The starting design is a 118-residue nanobody set against a SiaC family regulatory phosphoprotein domain-containing protein from Persicobacteraceae.

Target sequence: MNDFYLKATAKTPEVRFESESGNFLFEGRSILENSVDFYKPLNEWLDSFLEVPTPKIHMDVKFEYFNTSSSKCLVEILRKLEKAHMSGKTKVHVDWYYEEEDEDMLDSGEDFRQIVNFPVQLCMMDDNY

Starting nanobody: QVQLVESGGGLVQAGGSLRLSCAASRSSIRINIMGWYRQAPGKQRELVADIARRGYTDYADSVKGRFTIARDNAKNTAYLQMNSLKPEDTAVYYCNAKRSFLSPDALWGQGTQVTVSS

Numbering runs sequentially along each chain, without an antibody scheme. The binder's R30, R53 and R54 form salt bridges with an acidic stretch of the target: D102, E103, D104 and D107. CDR2 also lies along target Y65, T68 and S69, while CDR3 places F101 beside target F66 and L102 against the target's hydrophobic V75, F112 and I115. All structures and binding outcomes here are computed, and none has been checked by experiment.

What happens with a swap of R to G at position 54?

Prediction: Binding is greatly reduced. The arginine rests on target Y65 and pairs with D102. No reliable pose emerges with glycine, probably because it offers neither packing nor charge.

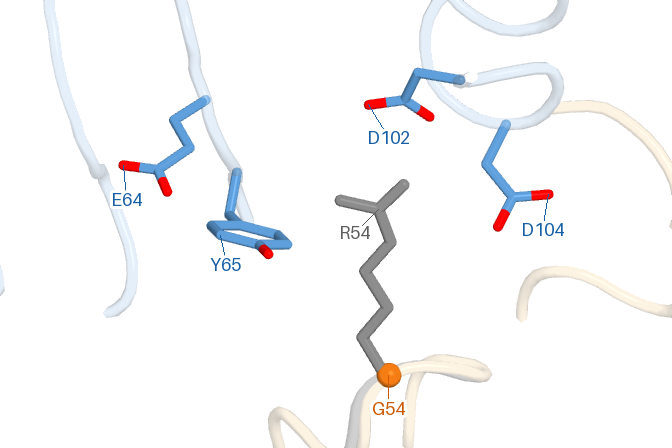
R to G at position 54, overlaid on the earlier pose, with the old side chain gray, the new residue orange, and target Y65 and D102 blue. Only one of the repeated predictions is pictured each time, with dashes for its possible hydrogen bonds; a bond that most other predictions lack is treated as absent in the text.

What about R to N at position 54 with S to K at position 100?

Prediction: Binding is much weaker. The swaps remove the charge facing target D102 and the hydroxyl bonded to target D111. The candidate's placement is uncertain, and either swap could be responsible.

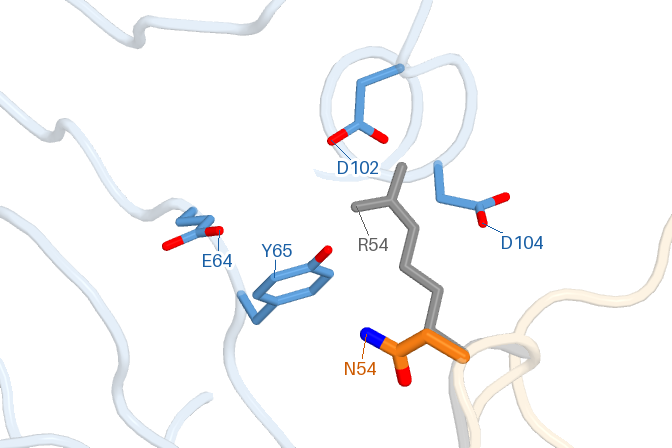
R to N at position 54, overlaid on the earlier pose near target Y65 and D102.

How does D to Y at position 50 fare?

Prediction: Binding is reduced. Aspartate hydrogen-bonds to target T68, whereas tyrosine only grazes Y65, N67 and T68, so its bulk seems a poor trade for that bond.

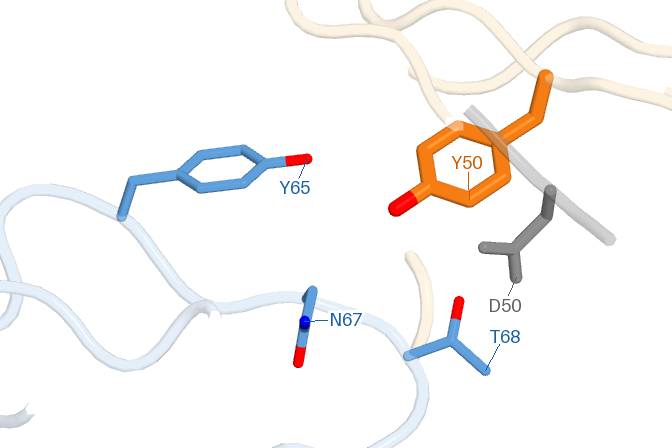
D to Y at position 50, beside target Y65, N67 and T68.

What does S to R at position 100 do?

Prediction: It diminishes binding sharply. Serine sits against target D107 and hydrogen-bonds to D111. Arginine yields no dependable pose despite these acidic neighbours, suggesting that size matters more than charge here.

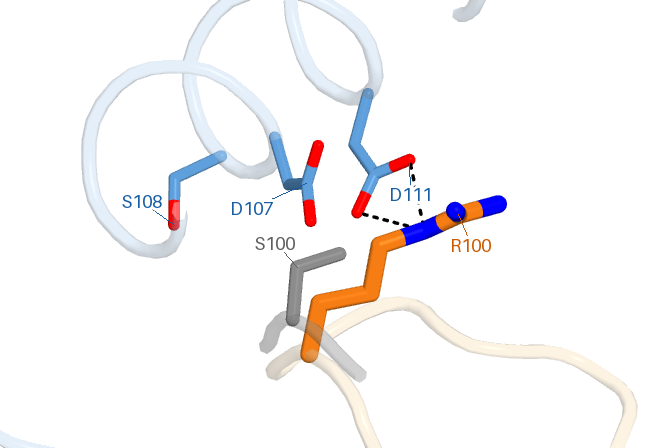
S to R at position 100, near target D107 and D111.

How about L to I at position 102?

Prediction: Binding is far weaker. Leucine nestles against target V75, F112 and I115. Isoleucine is also hydrophobic but leaves the pose unresolved, perhaps because it branches closer to the backbone.

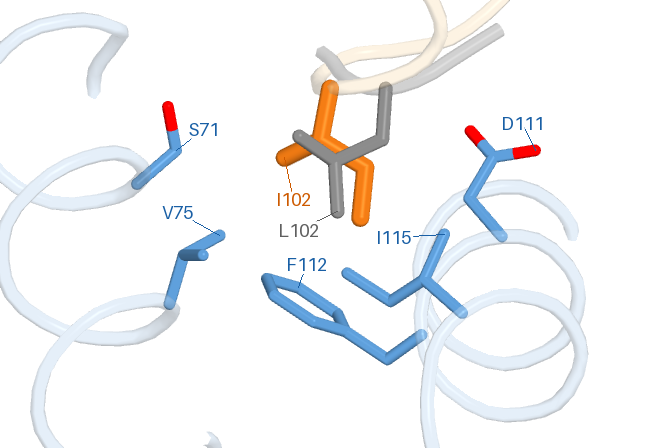
L to I at position 102, facing target V75, F112 and I115.

What follows from F to G at position 101?

Prediction: Binding is severely reduced. The ring covers target F66, N67, T68 and S71. Glycine presumably leaves that surface bare, and no convincing pose is found.

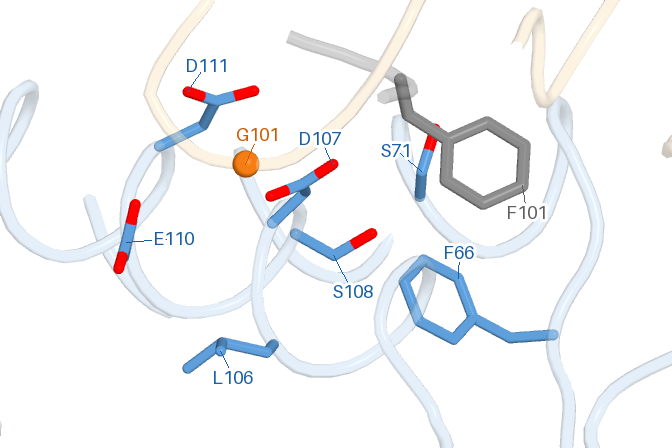
F to G at position 101, overlaid on the earlier pose near target F66 and S71.

And F to Y at position 101?

Prediction: Binding is weaker. Tyrosine touches the same target residues as phenylalanine. Elsewhere contacts are both gained and lost, leaving no clear explanation.

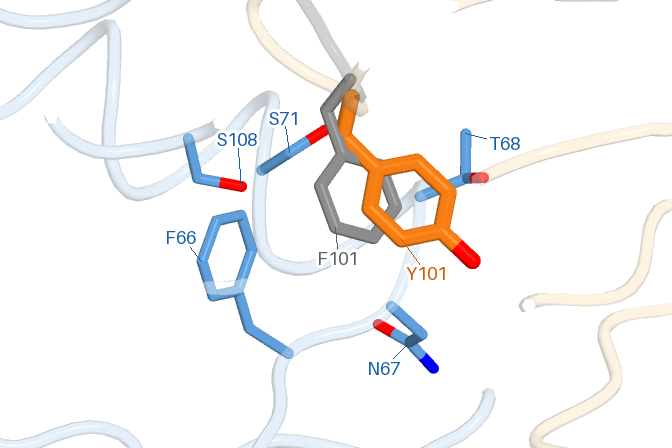
F to Y at position 101, against target F66, N67, T68 and S71.

What comes of R to T at position 99?

Prediction: This swap greatly diminishes binding. Arginine lies against target D107, while the threonine candidate cannot be placed reliably. A short, neutral side chain probably serves this acidic helix poorly.

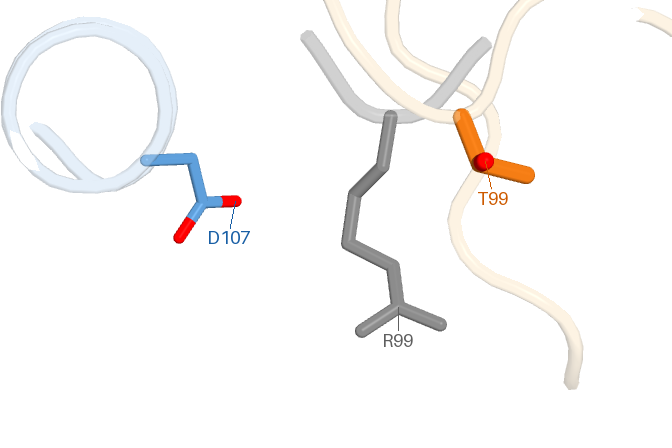
R to T at position 99, near target D107.

How does N to S at position 32 compare?

Prediction: Binding is essentially unchanged. Both small polar residues rest on target D104. The starting design remains the template, the design on which new swaps are made.

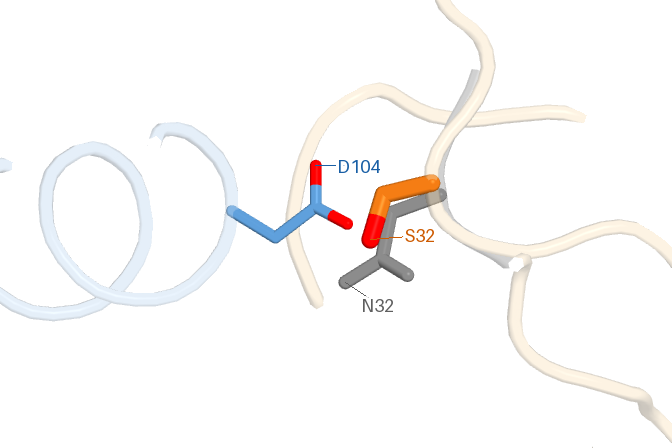
N to S at position 32, beside target D104.

What if N to L at position 32 accompanies R to K at position 54?

Prediction: Binding is improved, and this candidate becomes the template. Leucine still touches target D104. Lysine keeps the salt bridge to target D102 and trades packing on Y65 for a hydrogen bond to the E64 backbone. Neither swap can be credited alone. Nearby, binder D50 loses its bond to target T68, and binder D58 now sits close to the like-charged target E33.

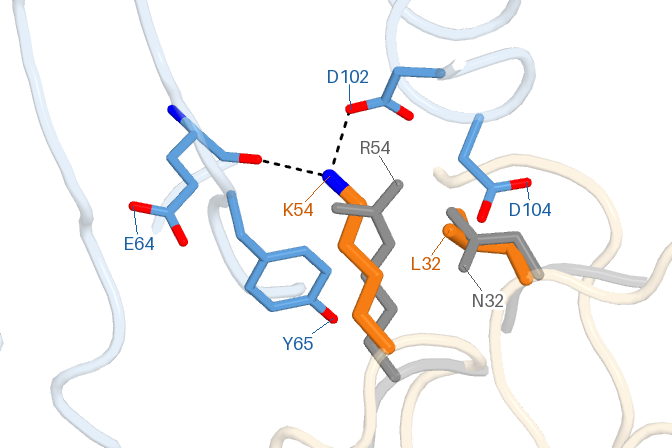
N to L at position 32 and R to K at position 54, with target E64, Y65, D102 and D104.

What is the effect of D to E at position 58?

Prediction: Binding is stronger, and the swap is kept. Aspartate hydrogen-bonds to target N67 but crowds the charge of E33. Glutamate touches both and bonds to target S69 and the backbone of T68 and S69, while binder D50 regains its bond. The extra carbon likely carries the charge toward better partners.

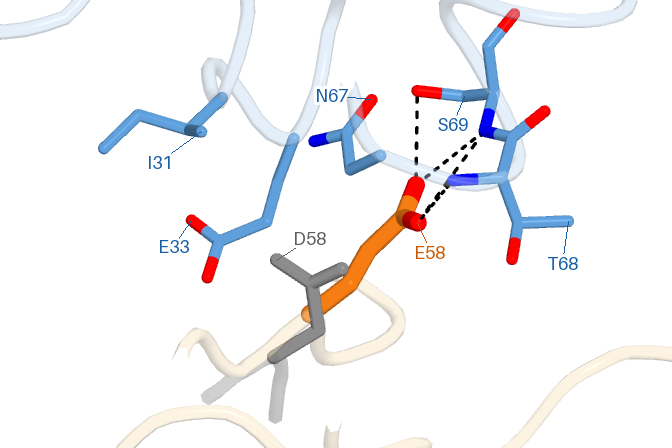
D to E at position 58, among target E33, N67, T68 and S69.

Where does L to F at position 102 lead?

Prediction: It boosts binding and joins the template. Phenylalanine keeps leucine's contacts with target V75, D111, F112 and I115, adding F66, W96 and S108. The ring appears to fill this largely hydrophobic pocket more completely.

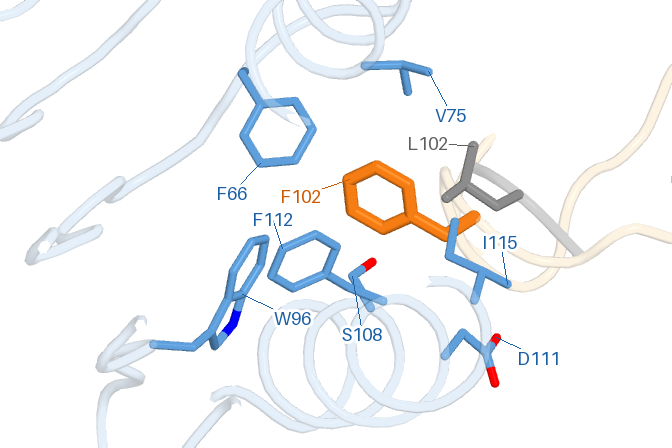
L to F at position 102, among target F66, V75, W96, F112 and I115.

What about F to Q at position 101?

Prediction: Binding is improved, so glutamine is carried forward. It gives up the ring's contacts with target Y65 and N67, stays against F66, T68 and S71, and hydrogen-bonds to T68 and the F66 backbone. Its amide seems to satisfy polar groups that phenylalanine can only cover.

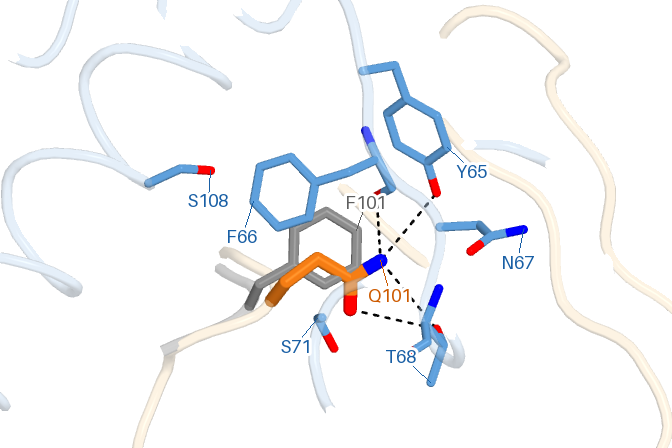
F to Q at position 101, beside target F66, T68 and S71.

How do E to N at position 58 and Q to V at position 101 fare together?

Prediction: Binding is much weaker, with no trustworthy pose. Asparagine may fall short of target T68 and S69, and valine's side chain cannot form glutamine's hydrogen bonds. Their effects cannot be separated.

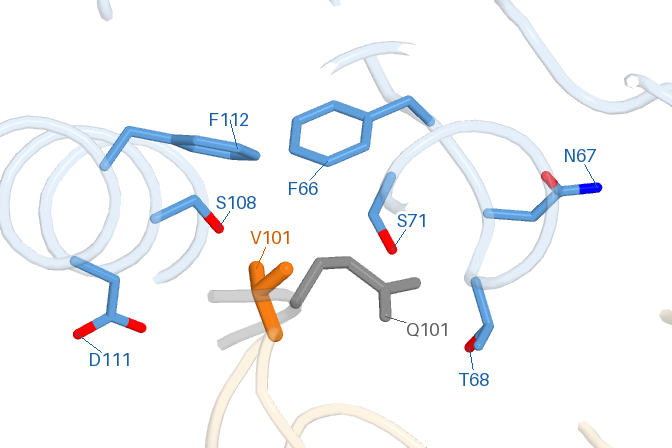
Q to V at position 101, near target F66, T68 and S71.

What does L to S at position 32 do?

Prediction: Binding is about the same, and the template keeps leucine. Serine also touches target D104, so this contact apparently needs no hydrophobic side chain.

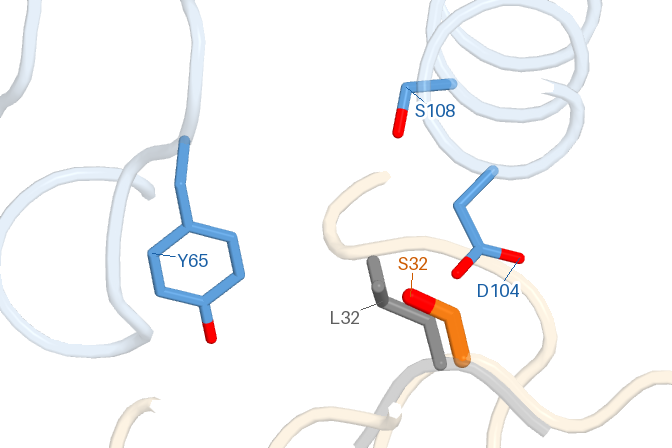
L to S at position 32, near target Y65 and D104.

And L to F at position 32?

Prediction: Binding is greatly reduced. Unlike leucine on target D104, phenylalanine finds no lasting contact. Binder R30 loses its salt bridges to target E103 and D107, which pair with binder R53 instead. The ring may be bulky enough to displace CDR1.

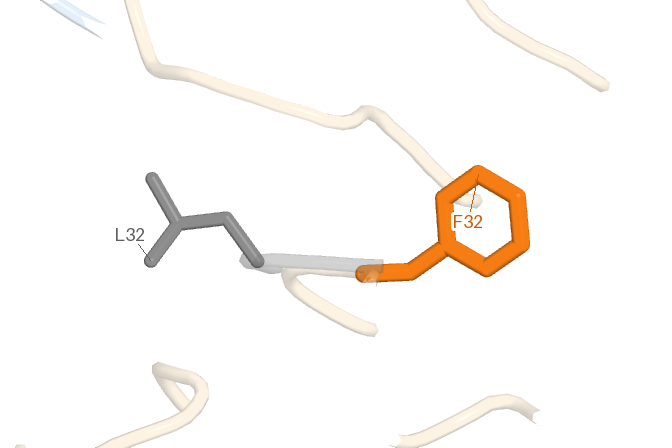
L to F at position 32, with the earlier binder overlaid on the new pose and no target residue close enough to draw.

What happens with Y to G at position 56 plus R to I at position 99?

Prediction: Together they diminish binding steeply. In the template, tyrosine lies on target R29, I31 and Y65 and bonds to E64, while arginine pairs with target D107 and D111. Either loss could explain the lack of a credible pose.

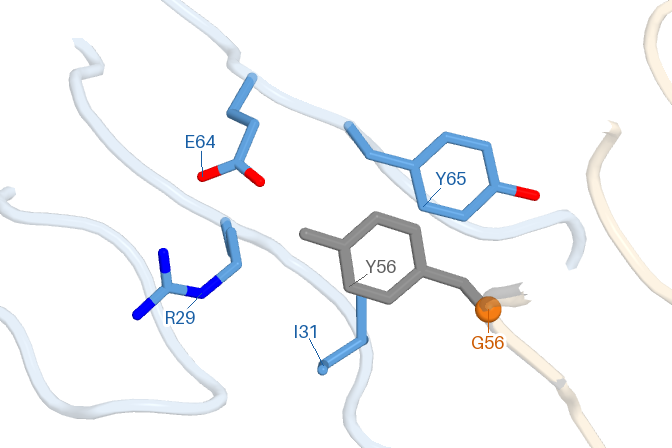
Y to G at position 56, overlaid on the earlier pose near target R29, I31, E64 and Y65.

How does E to D at position 58 compare?

Prediction: Binding is weaker, so glutamate stays. Aspartate loses the hydrogen bonds to target T68 and S69 and again sits near the negative E33, supporting the idea that reach matters here.

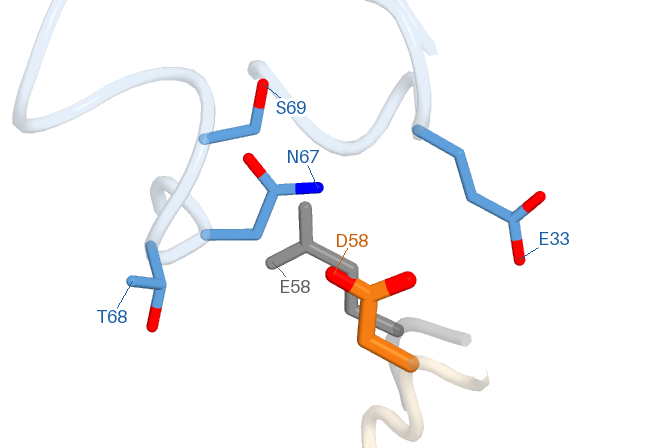
E to D at position 58, among target E33, N67, T68 and S69.

The best design overall carries L32, K54, E58, Q101 and F102. Its interface is modelled with confidence, and its predicted binding is far stronger than the starting design's.

Final nanobody: QVQLVESGGGLVQAGGSLRLSCAASRSSIRILIMGWYRQAPGKQRELVADIARKGYTEYADSVKGRFTIARDNAKNTAYLQMNSLKPEDTAVYYCNAKRSQFSPDALWGQGTQVTVSS

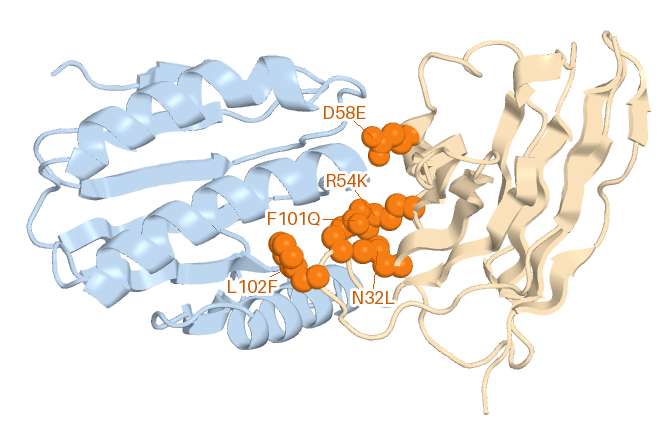
The final complex, with the target pale blue, the binder pale orange and the changed side chains as orange spheres.

For this target, the predictions favor a binder with an aromatic ring at 102 in the hydrophobic pocket, glutamine at 101 to combine packing with hydrogen bonds, and glutamate at 58 to reach target T68 and S69. They also favor keeping positive side chains at binder positions 54 and 99, which join R30 and R53 along the acidic stretch. Binder D50 and S100 supply compact hydrogen-bonding groups, and Y56 supplies broad packing, though it is never swapped alone.

Binder position 32 tolerates asparagine, serine or leucine. The choices predicted to diminish binding are bulky residues at 32, 50 or 100, short neutral ones at 54 or 99, aspartate at 58, glycine or tyrosine at 101, and isoleucine at 102.